# Designing a minibinder for UPF0102 protein C807_01119

The target was UPF0102 protein C807_01119, from Bacillota.

Target sequence: MNKRALGKKYEEKACQYLESQGMKIVEKNFRCRQGEIDLIGFHGEYLAFVEVKYRAENAGHAAEAVTETKQRKICRTADYYRYRHGIGENRAIRYDVVAIQGEEEKPHIVWYQNAFAHIFR

Starting minibinder: MERIVKYAMRQALEPVDPKKVKKLVKIYKELEKILKKGKKDLEKTIKKMIKFLKKKGVSKKLAYQLLMQLYQQEVGKPFLVNRVFPQQ

Modelled complex:
Amino acid sequence: MNKRALGKKYEEKACQYLESQGMKIVEKNFRCRQGEIDLIGFHGEYLAFVEVKYRAENAGHAAEAVTETKQRKICRTADYYRYRHGIGENRAIRYDVVAIQGEEEKPHIVWYQNAFAHIFR
Amino acid sequence: MERIVKYAMRQALEPVDPKKVKKLVKIYKELEKILKKGKKDLEKTIKKMIKFLKKKGVSKKLAYQLLMQLYQQEVGKPFLVNRVFPQQ
């Protein structure tokens, strides 16, 4: 299985996990000129923009931290998503990270709710 | 600064009341001063900022969101990510 197919597999695992935890997924692999967001869904009062991170075994420990560059791209993409779908500023939004590590059959999944704040330029 | 405060209030699921927004903007400016003076010892400085917010009657949830915004703004790293992992 190539890296692209493996990444898609882990995004599906994250989606299934988040749904099992009460998130209503409304968008997968949303892309625009500003960037991309792996998963978008509603969780309680929040519209959540989710970054899925996966690691090969013994990969570095920075997998739980999303770089500032990536955070900016996600925030810009989220702004475009809200504009496109008529979602105003009164909607509470959240930026989440789902970290997946380990064997295919028993992945270790951690959901970091509110992992970073919106970046205002 | 109002955008940042309003965002934090929405994240804390608190009503965005204009009078409260004005009060919180002043509080946020004071936090900014504290953080800039104390960048050499961030752990001690964060404790000071938590004390300041508690003294001002800011709820725990809102205080956390304000600190998260300011830390990310001034330090360039997510505050929550470093605090979510258990200390060992």

All structures and effects on binding here were predicted by computer, and none was measured.

## Helix 1 and the target's strands

Round 1 tried Q11L + L80Q. Binder Q11, in helix 1, hydrogen-bonded through its backbone to target Y46 and also bonded to the backbone of target I93. Binder L80, in helix 5, grazed target A115. The predicted verdict was an impaired binder. No reliable pose emerged. Leucine's side chain cannot hydrogen-bond, which may have mattered, but neither edit was tested alone.

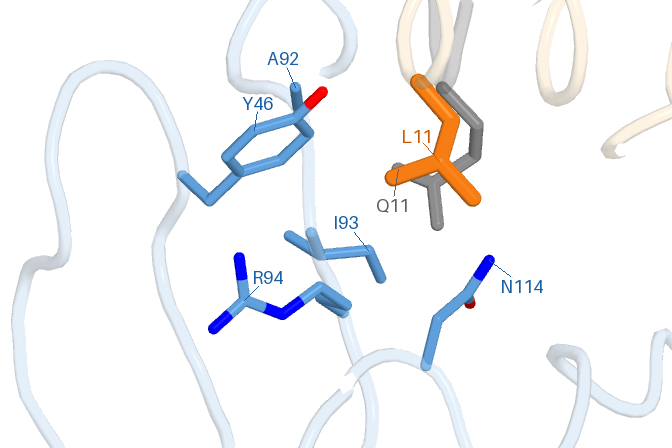
Q11L near target Y46 and I93, with the old side chain gray, the new one orange and target residues blue. Here and below, any dashes link polar atoms that lie close in one sampled model; the text counts only contacts that most of the models share.

Round 2 was Y7R + L13R. Binder Y7 lay against target I93, H118 and F120 and bonded to the H118 backbone, while L13, in the loop after helix 1, rested on target E45 and Y46. Relative to the starting design, predicted affinity fell sharply. The complex could not be placed with confidence, perhaps because two charges now faced largely nonpolar surfaces.

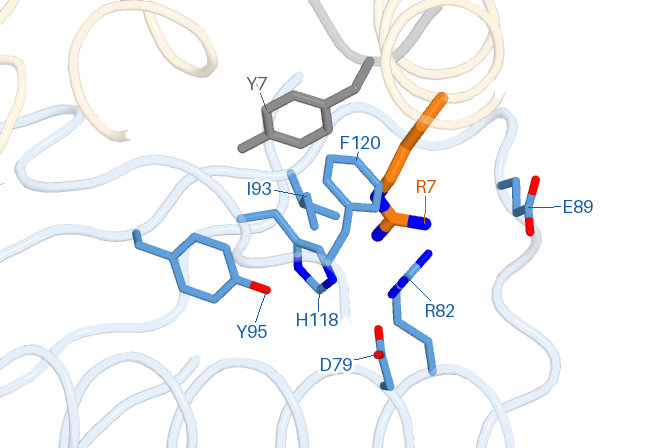
Y7R near target I93, H118 and F120.

Round 3 paired R10H + Q11N. Binder R10 touched target loop residues E89 and N90 and bonded to the E89 backbone, while Q11 held target Y46 and I93. The result was a predicted gain in binding, and this became the best design so far. H10 kept both contacts without the hydrogen bond, and N11 kept both of its bonds. Elsewhere, binder R3 formed a salt bridge with target E89, F79 reached target E64 and Q87 bonded to target N114, which M68 left. Shorter side chains may have let the binder settle differently.

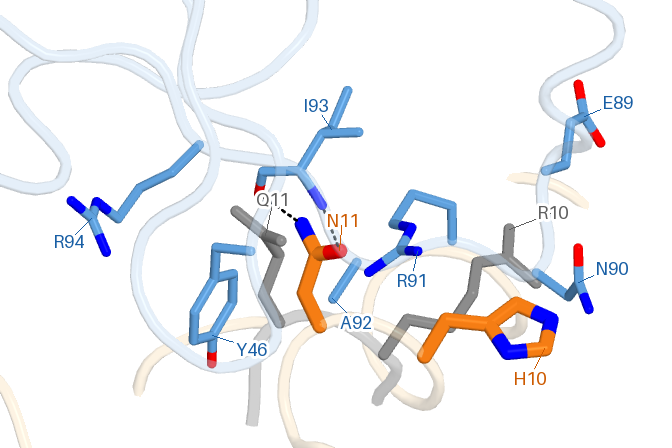
R10H + Q11N near target Y46, E89, N90 and I93.

Round 4 applied N11Q + L13K to that design, where binder N11 bonded to target Y46 and I93, and L13 covered target E45 and Y46. The pair made predicted binding much weaker. No dependable pose remained. Lysine might have been expected to suit E45, but leucine's nonpolar contact with Y46 may have been worth more.

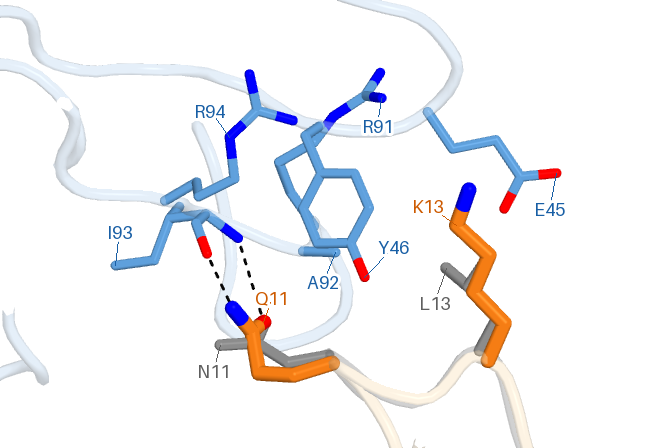
N11Q + L13K near target E45, Y46 and I93.

## Around the target's C-terminal loop

Round 5 tested Q69R + Q87M. Binder Q69, in helix 4, brushed target A117, H118 and F120. Q87, in the binder's tail, hydrogen-bonded to target N114 and the Q113 backbone. The mutant was expected to bind far less tightly than the best design so far. Its pose was uncertain. Methionine could not replace those side-chain bonds, though the added arginine may also have hurt.

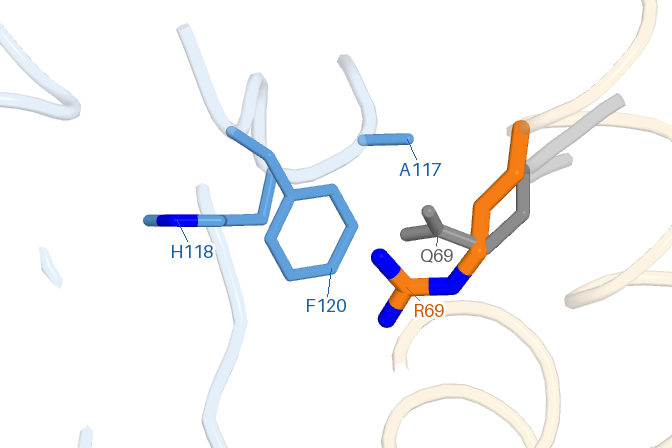
Q69R near target A117, H118 and F120.

Round 6 combined Y7M + F79L. Binder Y7 sat against target I93, H118 and F120, and F79, in helix 5, against target E64. The computed verdict was a poorer binder. M7 kept all three partners, but L79 had no lasting contact. Binder M68 shifted from target F116 to N114, and Q87 lost its bond to N114. Leucine may have been too short at position 79, so methionine was not necessarily at fault.

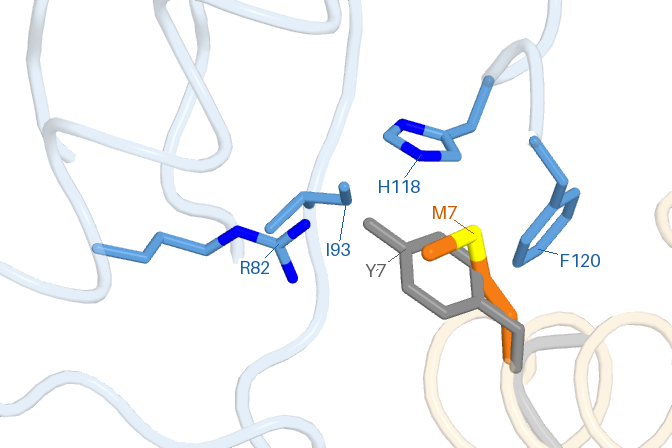
Y7M near target I93, H118 and F120.

Round 7 was R3K + N11Q. Binder R3, in helix 1, paired with target E89 and touched F120, while N11 bonded to target Y46 and I93. Predicted affinity was lowered. K3 kept F120 but lost the salt bridge, and Q11 kept its bonds while adding contact with target A92 and I93. Either the lost bridge or the longer amide could have been responsible.

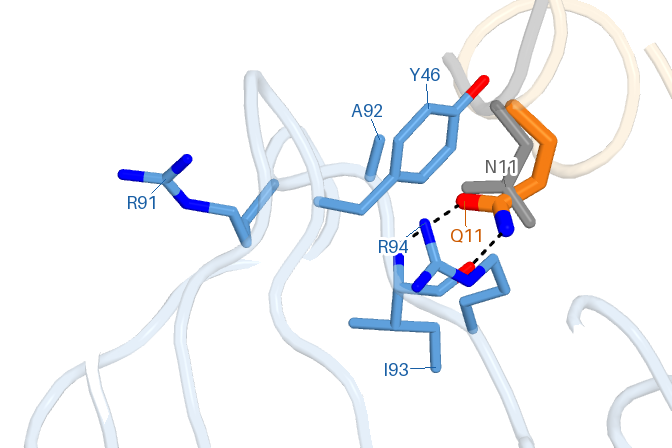
N11Q near target Y46, A92 and I93.

Round 8 brought R83F + Q87E. Binder R83, in helix 5, skimmed target E64, and Q87 bonded to target Q113 and N114. The result was a large predicted loss in binding. Neither new residue held a contact, and binder F79 left E64, although M68 regained target N114. Glutamate lacks glutamine's hydrogen-bond donor, and phenylalanine removed a positive charge near E64, so both were plausible causes.

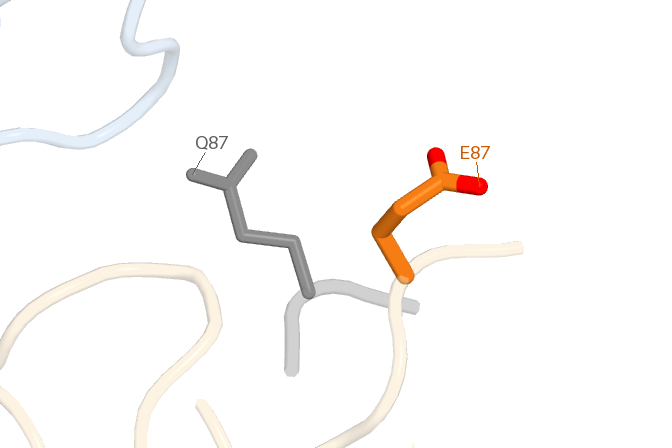
Q87E, with the old binder laid onto the new pose and no target residue close enough to draw.

Round 9 tried Y7F + N82Y. Binder Y7 met target I93, H118 and F120, while N82, in helix 5, bonded to the backbone of target N114. These edits made modelled binding much weaker. No trustworthy pose was found. Y7F removed only a hydroxyl, so replacing a small amide with a bulky ring at position 82 seemed the likelier cause.

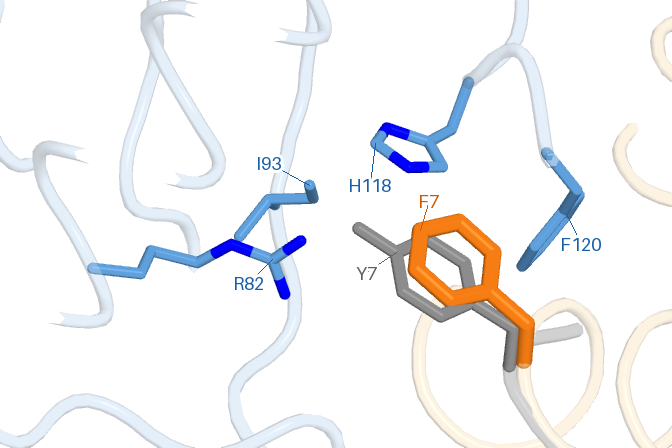
Y7F near target I93, H118 and F120.

Round 10 made the single edit Q65H in helix 4, where the glutamine only just reached target N114. The mutant was expected to bind less tightly. H65 lightly touched target Y46 and N114, and binder M68 gained contact with N114 while Q87 lost its bond there. The ring may have disturbed the polar arrangement around N114.

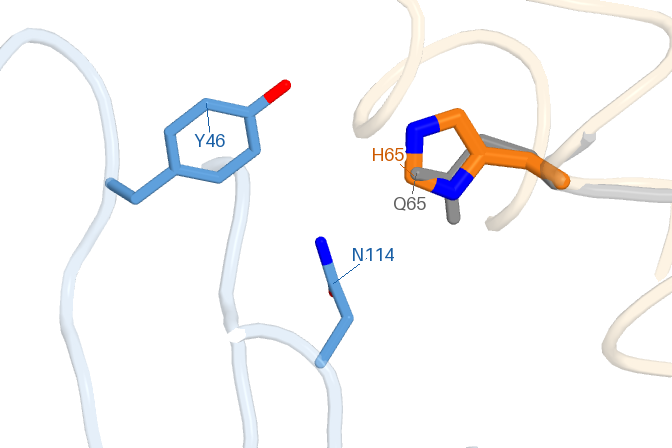
Q65H near target Y46 and N114.

## The nonpolar contacts in and beside helix 1

Round 11 tested L13W, replacing the binder leucine that rested on target E45 and Y46. The predicted verdict was a badly impaired binder. It had no confidently placed complex. Tryptophan was probably too large, and together with the arginine and lysine variants it suggested a site suited to a modest nonpolar side chain.

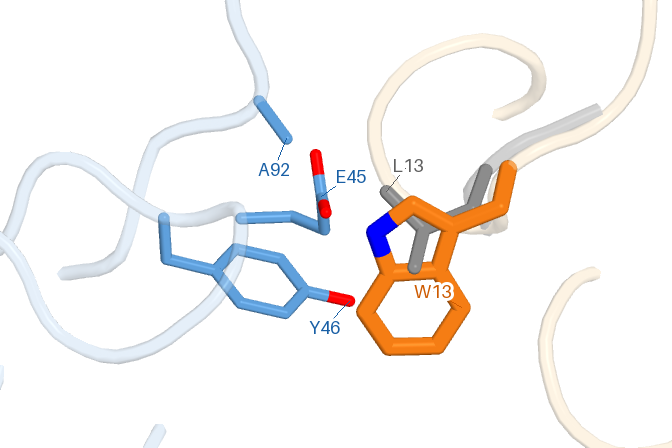
L13W laid onto the earlier design's pose, near target E45, Y46 and A92.

Round 12 was Y7L, at the binder tyrosine facing target I93, H118 and F120. Predicted affinity rose sharply, making this the best design so far. L7 kept all three partners, binder M68 regained target N114, and R3 lost its salt bridge with target E89, which was evidently dispensable here. The contacts alone did not explain so large a gain, but a compact, branched hydrocarbon may have fitted this patch better than a ring.

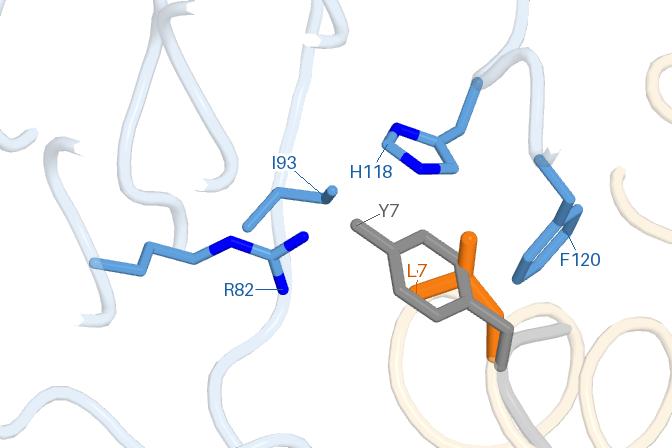
Y7L near target I93, H118 and F120.

Round 13 added Q73Y to the new design, at a helix 4 position with no regular target contact. The result was a large predicted loss in binding. Y73 reached target R121 and binder Q69 touched target A117, but binder Q72, P78 and N82 let go of target I119, F116 and N114, respectively. The new contact apparently pulled the binder away from more useful ones.

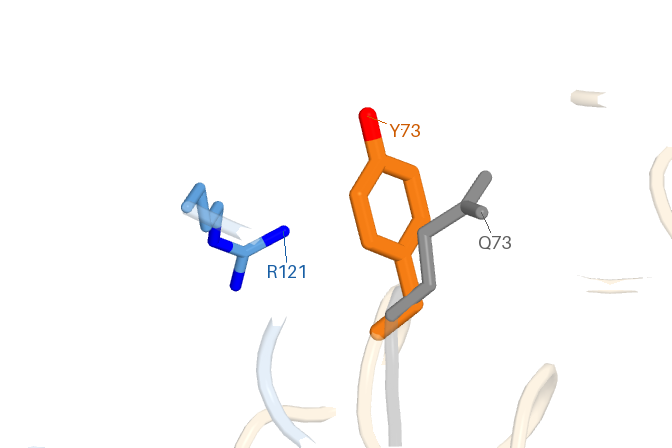
Q73Y near target R121.

Round 14 tried L7N, changing the binder leucine set against target I93, H118 and F120. The edit made predicted binding much weaker. N7 retained only F120. Binder Q69 gained target F120 and Q72 traded target I119 for F116, while F79 left target E64 and N82 lost its bond to target N114. Asparagine is close to leucine in size, so position 7 seemed to need nonpolar character as well as compactness.

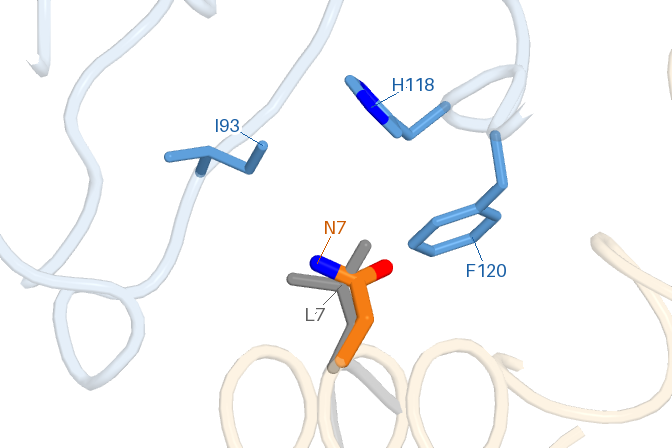
L7N near target I93, H118 and F120.

## Helices 4 and 5 at target N114 and E64

Round 15 paired Y64F + R83E. Binder Y64, in helix 4, leaned on target N114, and R83 by now formed a salt bridge with target E64. The mutant was expected to bind far less tightly. F64 still touched N114, but E83 had no stable partner, and binder M68, Q72 and N82 lost their respective links to target F116, I119 and N114. Repulsion between the two glutamates was a likely contributor.

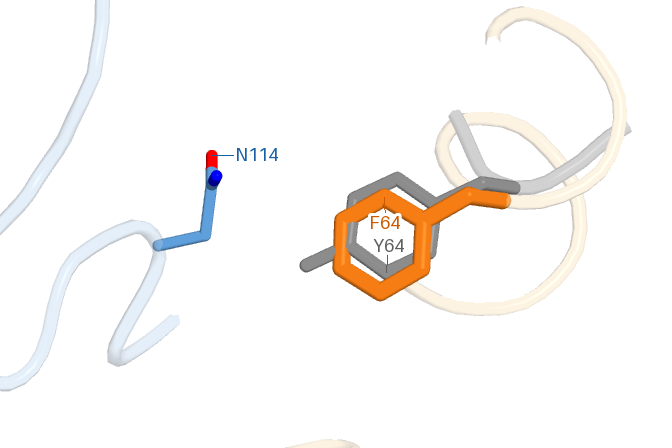
Y64F near target N114.

Round 16 tested N82D, at the binder asparagine bonded to the target's N114 backbone. The computed verdict was a much poorer binder. D82 held no contact, while binder Y64 left target N114, Q72 left target I119 and F79 left target E64. Aspartate has nearly the same shape but is charged and cannot donate a hydrogen bond, which suggested that the amide anchored this region.

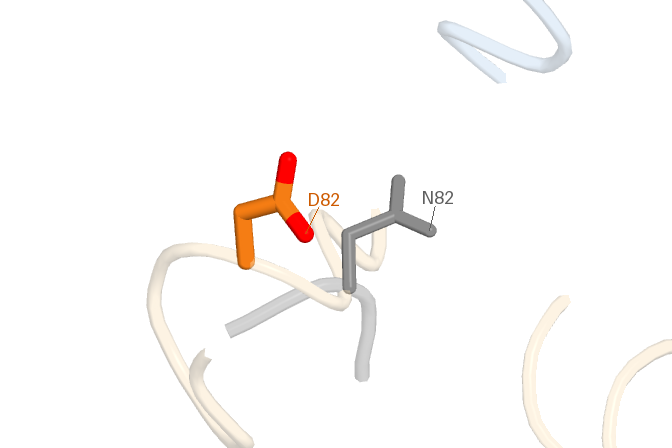
N82D, with the old binder laid onto the new pose and no target residue close enough to draw.

Round 17 combined H10D + Q72F. Binder H10 touched target N90, while Q72, in helix 4, bonded to target Q71 and the A117 backbone and nestled against A117 and I119. Predicted affinity dropped steeply. No pose was convincing. Phenylalanine could not make glutamine's bonds, and aspartate put a negative charge near target E89, so either may have contributed.

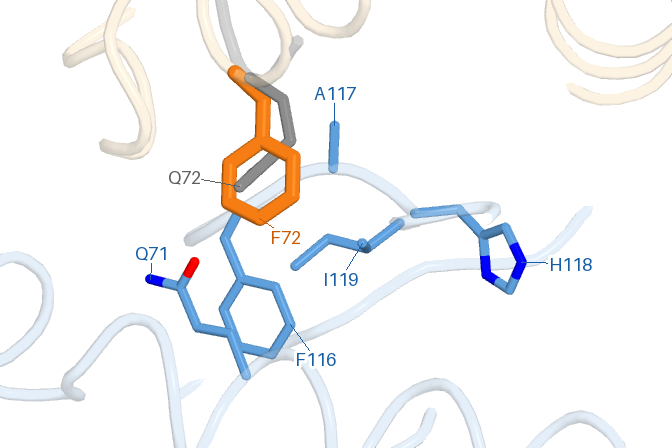
Q72F laid onto the earlier design's pose, near target Q71, A117 and I119.

Round 18 was R83A, at the binder arginine paired with target E64. The result was a large predicted loss in binding. A83 made no sustained contact. Since alanine introduced no repulsion, losing the salt bridge seemed enough to explain the drop.

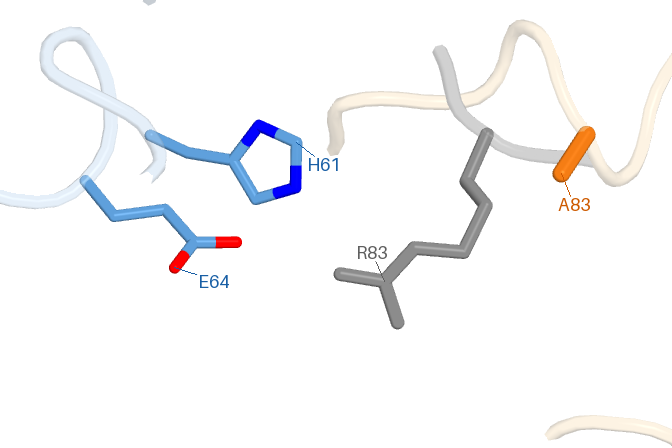
R83A near target H61 and E64.

## What this target wants

The best design overall came from round 12 and carried Y7L + R10H + Q11N. It had a confidently modelled interface and was predicted to bind far better than the starting design.

Final sequence: MERIVKLAMHNALEPVDPKKVKKLVKIYKELEKILKKGKKDLEKTIKKMIKFLKKKGVSKKLAYQLLMQLYQQEVGKPFLVNRVFPQQ

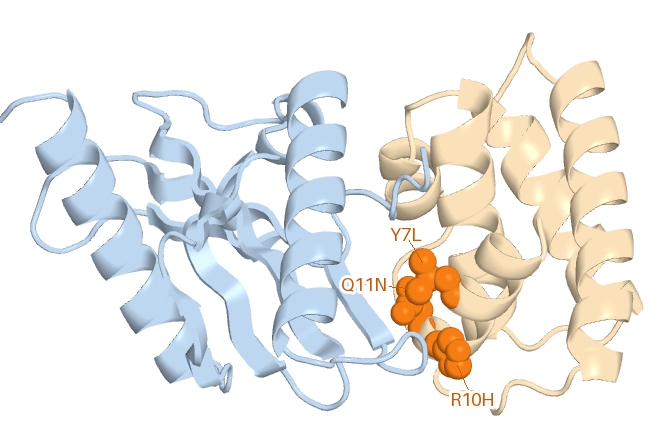
The final complex, with the target pale blue, the binder pale orange and side chains changed from the start as orange spheres.

The predictions favor compact nonpolar side chains at two binder positions: L7 against target I93, H118 and F120, and L13 against target E45 and Y46. Between them, they favor H10 beside target N90 and N11 bonding to target Y46 and I93, although these two were only introduced together.

Along the target's C-terminal loop, they favor neutral amides, most clearly binder N82 at the N114 backbone. Binder Q72 at target Q71 and A117, and Q87 at target Q113 and N114, probably serve similar roles, though they were only changed in pairs. Binder M68 and P78 cover target F116, and target E64 calls for a positive partner at R83, with F79 alongside.

The predictions argue against a polar residue at binder position 7, bulk or charge at 13, an acid at 82 and loss of the positive charge at 83. Rings added at positions 65 and 73 also fared worse, each picking up a new contact while established ones slipped away.